# Designing a minibinder against a YdhG-like domain

A tyrosine on one of this target's loops is surrounded by hydrophobic side chains from two helices of the starting binder. Nearby lie a second loop tyrosine, a hydrophobic patch and several arginines. The target is a YdhG-like domain-containing protein from Actinomycetota, and the binder has 63 residues.

Target sequence: MARDEVDAYLAAVPEPQRGTLMIVRARILDVLHDPEDSLTGRQPEECITYGIPTVKVEGRSIAGYAAYTRHCSYFPMSGAVLGKLEAELVGYITSRGTLRFAVDAPLSAELVRQLVRARQQDVLARGR

Starting binder: QKFKLTFSIPKKAFRKFMKENPEKFKKYGYLKELVEEFLNAPDEEAPDLLGDLLILIDEIKDE

Folding the sequences together gives this model.
């Protein structure tokens, strides 16, 4: 279903980006499946949102990721995420809403944990 | 190239979003400007603009 669309996106991505994104995808899901790191306890869902793979919890986008010709991007979904991680992001090219990483160098499990937790905190702080 | 396909799909999604949500674009003029900038962006600029759009759309949902 919606996960099948994410699988189809990844199947169309050439190596090395495909393998790199498969790792980042798994790391995002690992955080949201871990009871110590899932701040809501709700199950994540995968979909395509505005043309990119996205992981959602209860209809809110938690993270997105995409492959491009010369880099991959992680989308934190809030302007309040990357600024909290400045020390951890030294050496990465970032904007307010994107984190670039090399086509063959997946974001580490610890960095993904920090990104996903920070976005969950942002969603909860704004919760209605 | 195959990677141009990834940008054309997001651009198509935002054209549809504009068509389906005229009230948001009337209320949030800067949203219209940012979508138009994204639609006209070269591939090397498009990912950063997409990131900004995703943030803005999430902020608007809190309305």
């Amino acid at each position: 279903m919606a996960r099948d669309e994410v699988d189809a996106y990844l199947a169309a991505v050439p190596e090395p980006q495909r393998g790199t994104l498969m790792i980042v995808r798994a790391r995002i899901l690992d955080v949201l499946h871990d009871p110590e790191d899932s701040l809501t306890g709700r199950q994540p869902e995968e979909c395509i949102t505005y043309g990119i793979p996205t992981v959602k919890v209860e209809g809110r986008s938690i993270a997105g990721y995409a492959a491009y010709t010369r880099h991959c991007s992680y989308f934190p979904m809030s302007g309040a995420v990357l600024g909290k991680l400045e020390a951890e992001l030294v050496g990465y090219i970032t904007s307010r809403g994107t984190l670039r990483f090399a086509v063959d160098a997946p974001l580490s499990a610890e960095l993904v944990r920090q990104l996903v937790r920070a976005r969950q905190q942002d969603v909860l702080a704004r919760g209605r | 190239q195959k990677f141009k396909l990834t940008f054309s799909i997001p651009k198509k999604a935002f054209r549809k979003f504009m068509k389906e949500n005229p009230e948001k674009f009337k209320k949030y003029g800067y949203l219209k400007e940012l979508v138009e900038e994204f639609l006209n962006a070269p591939d090397e600029e498009a990912p950063d603009l997409l990131g900004d759009l995703l943030i803005l759309i999430d902020e608007i949902k809190d309305e």

All structures and binding outcomes here are computed, not measured. Each trial modifies the baseline, meaning the best design so far.

## Trial 1: L to E at position 54

Binder L54, in helix 4, rests against target F75 and M77. Here's what the swap does in the prediction: it lowers affinity. E54 keeps M77 but loses F75, probably because a carboxylate suits this greasy patch poorly. The baseline stays.

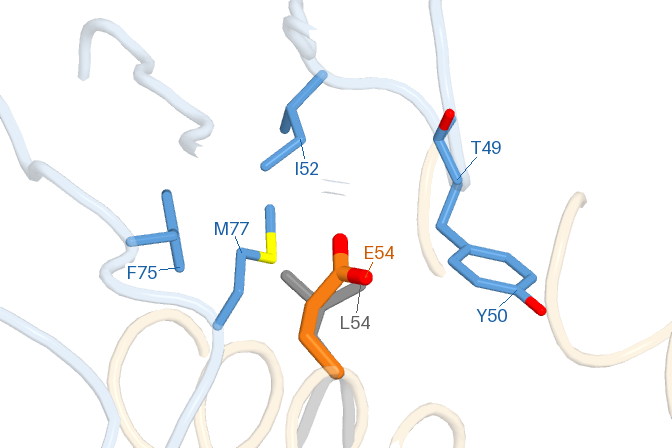
L to E at position 54 near target F75 and M77, with the old side chain gray, the new one orange and target residues blue. The close-ups each come from a single predicted structure, whose polar contacts are dashed; the text counts only contacts that most of the models share.

## Trial 2: F to Y at position 17, E to K at position 44

Binder F17, in helix 1, leans on target Y50, while the backbone of loop residue E44 hydrogen-bonds to target R100. The pair seems to leave predicted affinity about intact. Y17 retains the ring contact and K44 only grazes R100, so that hydrogen bond looks dispensable. Neither swap is kept.

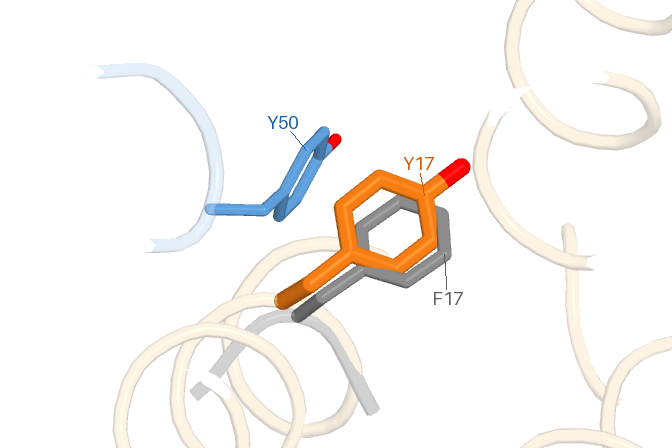
F to Y at position 17 beside target Y50.

## Trial 3: P to V at position 10, D to N at position 58

Binder P10, in helix 1, touches target Y50, and D58, in helix 4, forms salt bridges with target R60, R119 and R126. Compared with the baseline, the pair is predicted to reduce affinity. V10 meets target G51, N58 hydrogen-bonds to the target's M77 backbone, and binder D62 loses its bridge to R126. Removing a negative charge among arginines is a plausible cause, though neither swap is tested alone. Both are dropped.

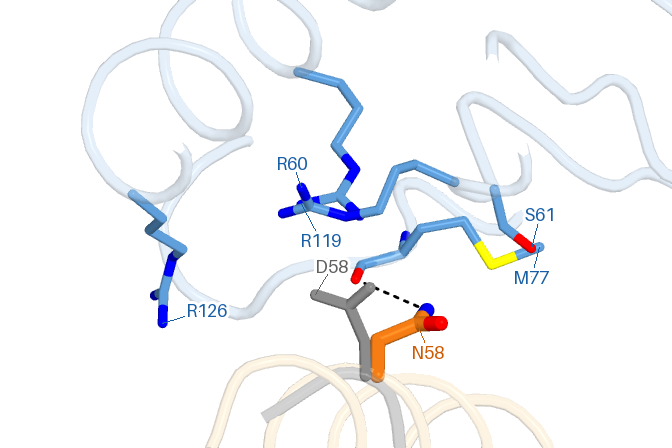
D to N at position 58 among target R60, M77, R119 and R126.

## Trial 4: Q to E at position 1, L to F at position 54

Binder Q1 has no lasting target contact, and L54 lies on target F75 and M77. Modelled engagement of the target intensifies. E1 stays unengaged, while F54 additionally reaches target T49 and I52. Elsewhere, binder F7 gains target Y9, A12 and V13, and E44 loses its hydrogen bond. The larger ring may fill the patch better, but its contribution isn't isolated. This becomes the baseline.

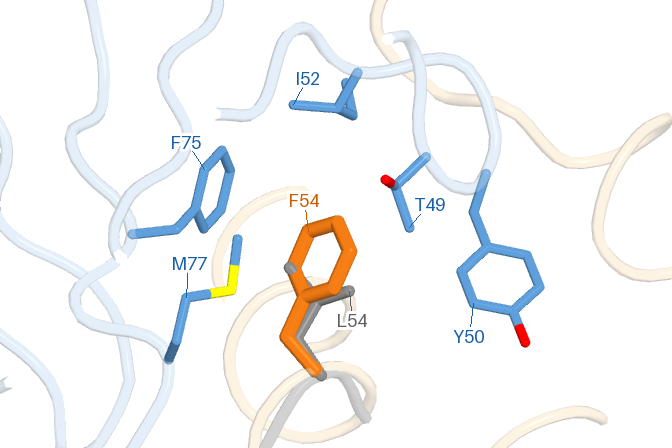
L to F at position 54 with target T49, I52, F75 and M77.

## Trial 5: I to L at position 55, E to Q at position 59, D to S at position 62

In helix 4, binder I55 sits against target S78, G79, R96 and G97. E59 pairs with target R96, and D62 with R60 and R126. Here's the predicted effect: affinity falls. L55 adds target M77, Q59 merely brushes R126, and S62 hydrogen-bonds to R60. Lost salt bridges or the altered shape at 55 could be responsible. The baseline stands.

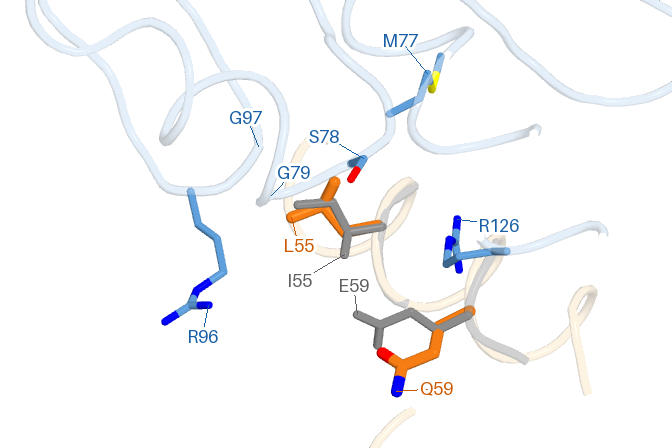
I to L at position 55 and E to Q at position 59 near target M77, R96 and R126.

## Trial 6: L to I at position 5, S to Y at position 8, G to Q at position 51

Binder L5, in the opening loop, contacts target P14, A67 and Y68. S8, in helix 1, hydrogen-bonds with target Y9, A67 and Y68. Binder G51, in helix 4, skims target F75, G97 and T98. The set seems to diminish predicted affinity sharply. No reliable complex emerges, so there are no new contacts to read. Crowding at 8 or 51 is one possibility. All are discarded.

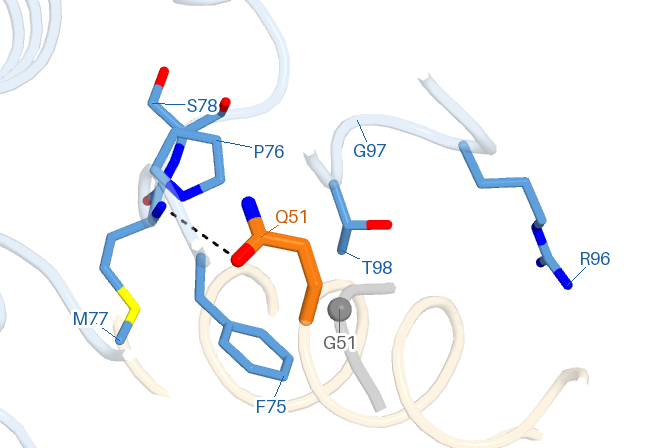
G to Q at binder position 51 near target F75, G97 and T98.

## Trial 7: L to G at position 5

This removes the binder side chain lying against target P14, A67 and Y68. Relative to the baseline, it is predicted to reduce affinity. G5 holds no steady contact, and binder F7 moves from target Y9, A12 and V13 to Y68 and T69. The rearranged loop apparently fails to replace the leucine's packing, so L5 stays.

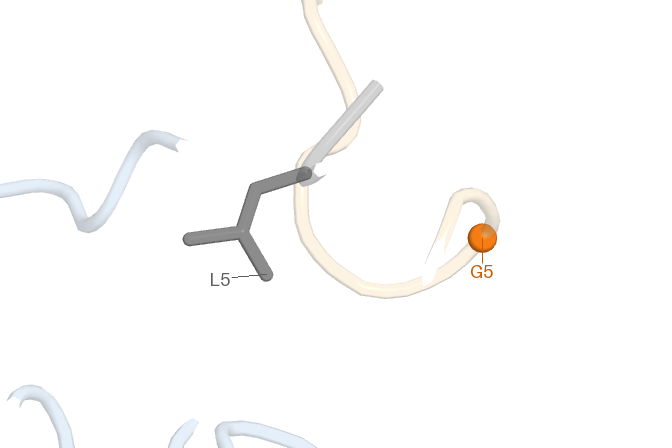
L to G at position 5, with the old binder laid onto the new pose and no target residue close enough to draw.

## Trial 8: L to I at position 5, P to N at position 47, G to W at position 51

Binder L5 touches target P14, A67 and Y68, P47 in helix 4 also touches Y68, and binder G51 lies close to target F75, G97 and T98. Computed engagement wanes steeply, leaving no trustworthy binding geometry. Tryptophan may not fit where glycine did, although trial 6 shares the swap at position 5 too. Nothing carries forward.

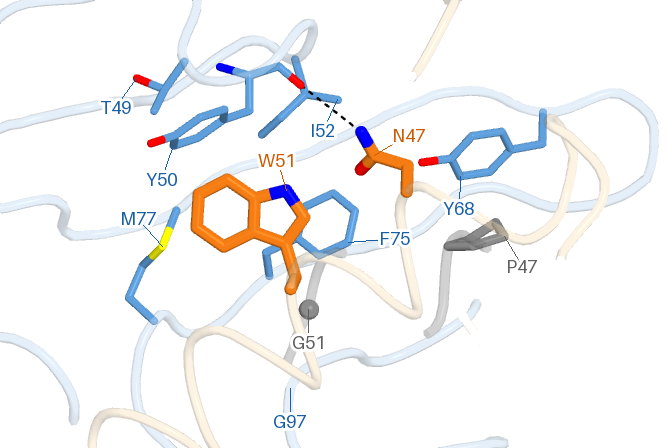
G to W at binder position 51 and P to N at position 47 near target Y50, Y68 and F75.

## Trial 9: K to L at position 24

Binder K24, in helix 2, has no stable contact with the target. Here's what the swap does to predicted affinity: it lowers it. L24 is equally uninvolved, yet binder L5 loses its contacts and F7 picks up target Y68. The contacts don't explain this indirect effect. K24 stays.

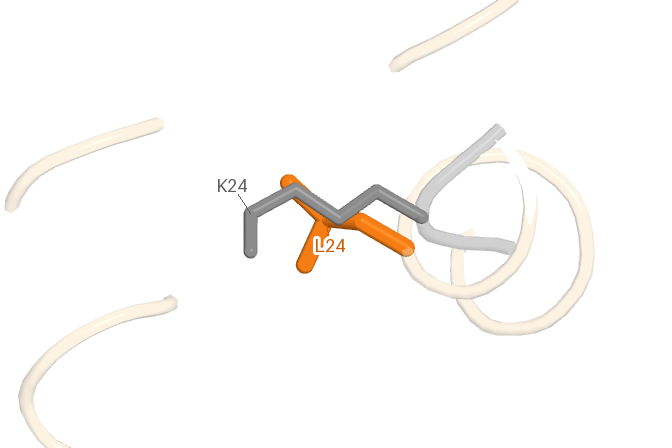
K to L at position 24, with no target residue near enough to draw.

## Trial 10: S to K at position 8, L to N at position 50, I to V at position 55

Binder S8 hydrogen-bonds with target Y9, A67 and Y68. In helix 4, L50 covers target I52 and F75, and I55 meets target S78, G79, R96 and G97. These swaps seem to diminish modelled affinity greatly. The binder shifts, K8, N50 and L5 disengage, and V55 retains only S78 and G79. Losing hydrogen bonds and hydrophobic cover together is the likely problem. The baseline holds.

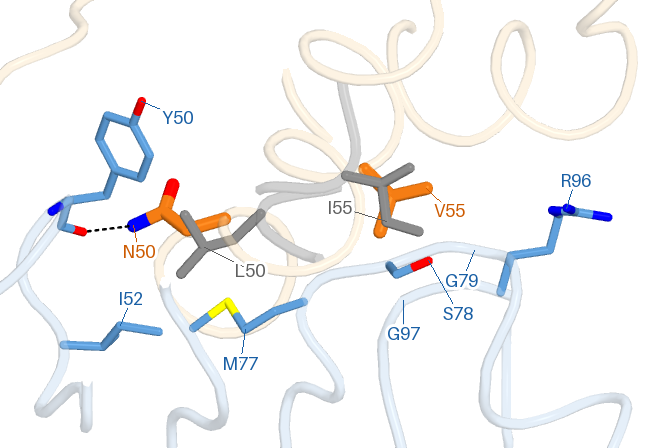
I to V at position 55 and L to N at position 50 near target I52, S78 and G79.

## Trial 11: L to G at position 5, I to R at position 9, P to E at position 10

Binder L5 contacts target P14, A67 and Y68. In helix 1, I9 touches target Y68, and P10 touches Y50 and I52. Compared with the baseline, the combination is predicted to enhance affinity.

The G5 backbone now hydrogen-bonds to target T69. R9 lies against target Y9 and bonds to the target's G51 backbone, while E10 contacts target I52 and hydrogen-bonds to Y68. Binder F3 settles onto target V13, A67 and Y68 as F7 leaves Y9, A12 and V13. Glycine alone ranks worse in trial 7, so the gain probably depends on one or both accompanying swaps. All three enter the baseline.

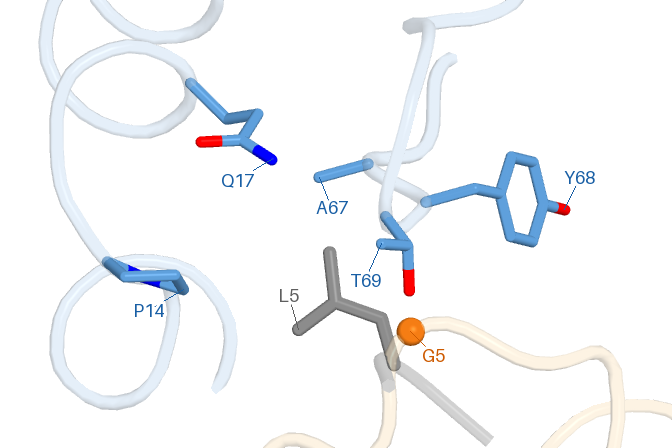
L to G at position 5 near target A67, Y68 and T69.

## Trial 12: F to M at position 17

Binder F17 rests on target Y50. Predicted engagement persists roughly unchanged. M17 keeps that contact, and binder P47 gains one with target R100. Since tyrosine is also tolerated, this position seems to accept various sizeable, mostly nonpolar side chains. F17 remains.

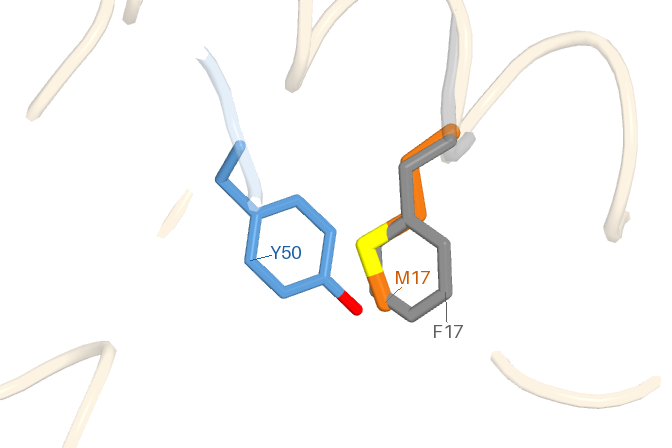
F to M at position 17 beside target Y50.

## Trial 13: F to S at position 7

Binder F7, in the opening loop, now lies against target Y68. Here's what the swap does in the model: it raises affinity. S7 hardly reaches Y68, but binder P47 gains contact with it, E10 gains target G51, and E44 recovers its backbone bond to target R100. E10 packs less with Y68, and binder D48 loses a hydrogen bond to target S95. Removing the ring may let its neighbors seat better. S7 joins the baseline.

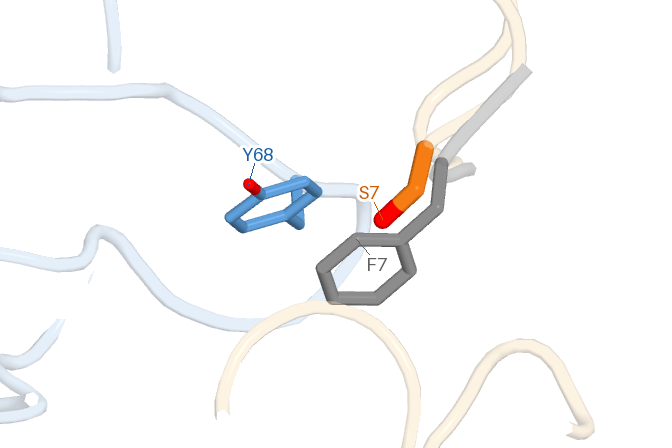
F to S at position 7 beside target Y68.

## Trial 14: E to Y at position 10, F to V at position 14, G to D at position 51

Binder E10 contacts target G51 and I52 and hydrogen-bonds to Y68. F14, in helix 1, leans on target Y50, and binder G51 skims target F75, G97 and T98. The set seems to diminish predicted affinity severely, and the binder can't be placed with confidence. Every replacement of binder G51 accompanies this result, suggesting a lack of room, but none is tested alone. The swaps are dropped.

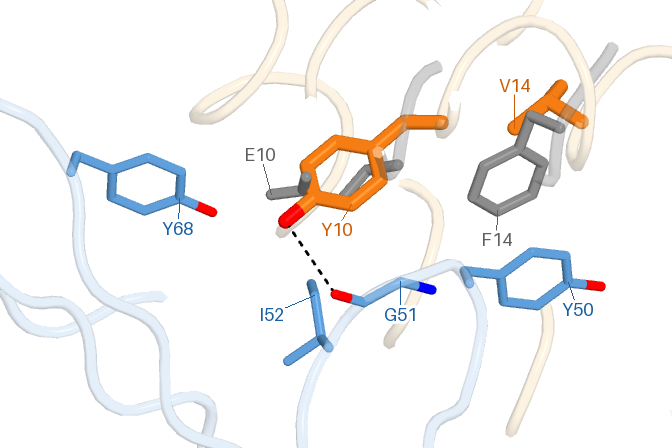
E to Y at position 10 and F to V at position 14 near target Y50, I52 and Y68.

## Trial 15: D to S at position 62

Binder D62 forms salt bridges with target R60 and R126. Against the baseline, the swap is predicted to roughly preserve affinity. S62 hydrogen-bonds to R60, which may suffice near the chain's end. That points to positions 55 or 59 in trial 5, although the baseline has since changed. D62 is retained.

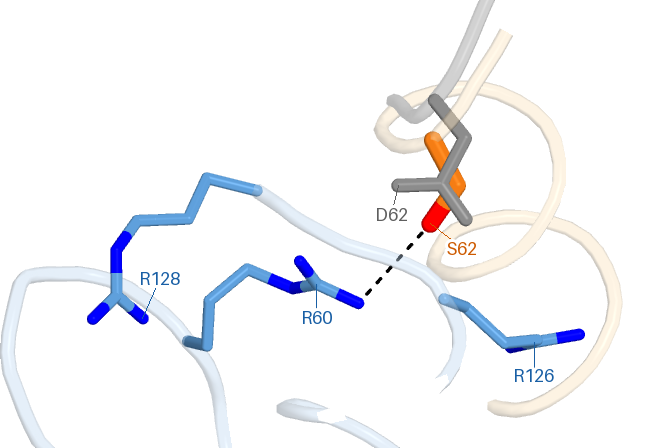
D to S at position 62 near target R60, R126 and R128.

## Trial 16: F to A at position 3, F to L at position 14

Binder F3, in the opening loop, spans target V13, P14, A67 and Y68, while F14 touches target Y50. Modelled engagement wanes. A3 reaches only P14, whereas L14 still meets Y50. The smaller footprint at 3 is a likely cause, though the swap at 14 may contribute. Neither is kept.

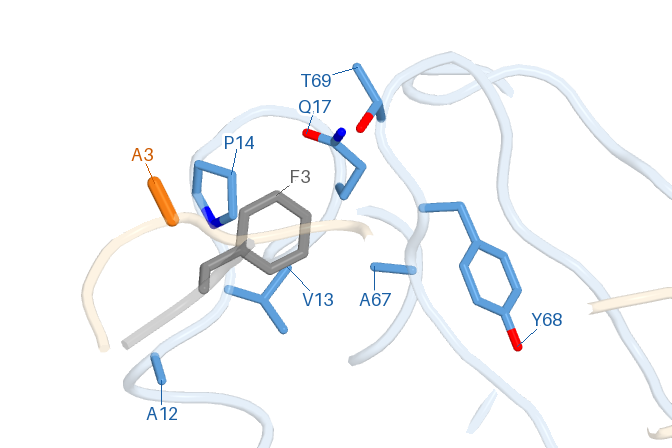
F to A at position 3 near target V13, P14, A67 and Y68.

## The resulting design

The best design comes from trial 13 and carries E1, G5, S7, R9, E10 and F54. It ranks far above the start, with a confidently predicted interface.

Final binder: EKFKGTSSREKKAFRKFMKENPEKFKKYGYLKELVEEFLNAPDEEAPDLLGDLFILIDEIKDE

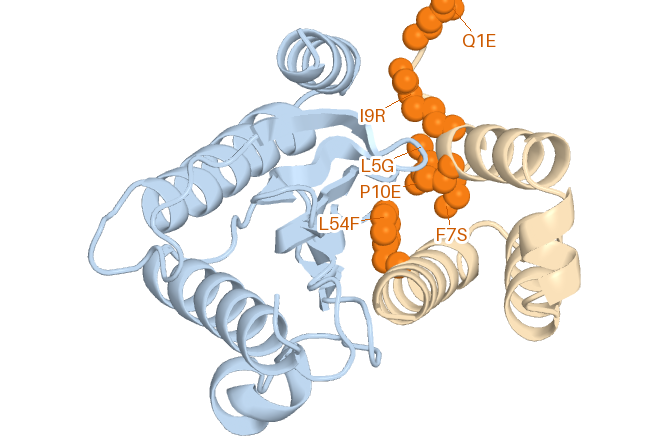
The final complex, with the target pale blue, the binder pale orange and side chains that differ from the start as orange spheres.

## What this target wants

The predictions favor a hydrophobic center. Binder A13, F14, F17 and I57 surround target Y50, with some freedom at 17. L50 and an aromatic at 54 cover target I52 and F75, and I55 lies along the target loops bearing S78 and G97.

Around target Y68, the favored arrangement combines an aromatic at binder position 3, small residues at 5 and 7, R9, E10 and P47. On the arginine side, acidic binder residues at 48 and 58 pair with target R100 and with R60, R119 and R126, respectively. The charge at 62 looks optional.

The predictions argue against glutamate at binder position 54, leucine at 24 and glycine at 5 without its accompanying swaps. More tentatively, since these come only in combinations, avoid replacing binder G51, enlarging S8, making L50 polar, neutralizing D58 or shrinking F3.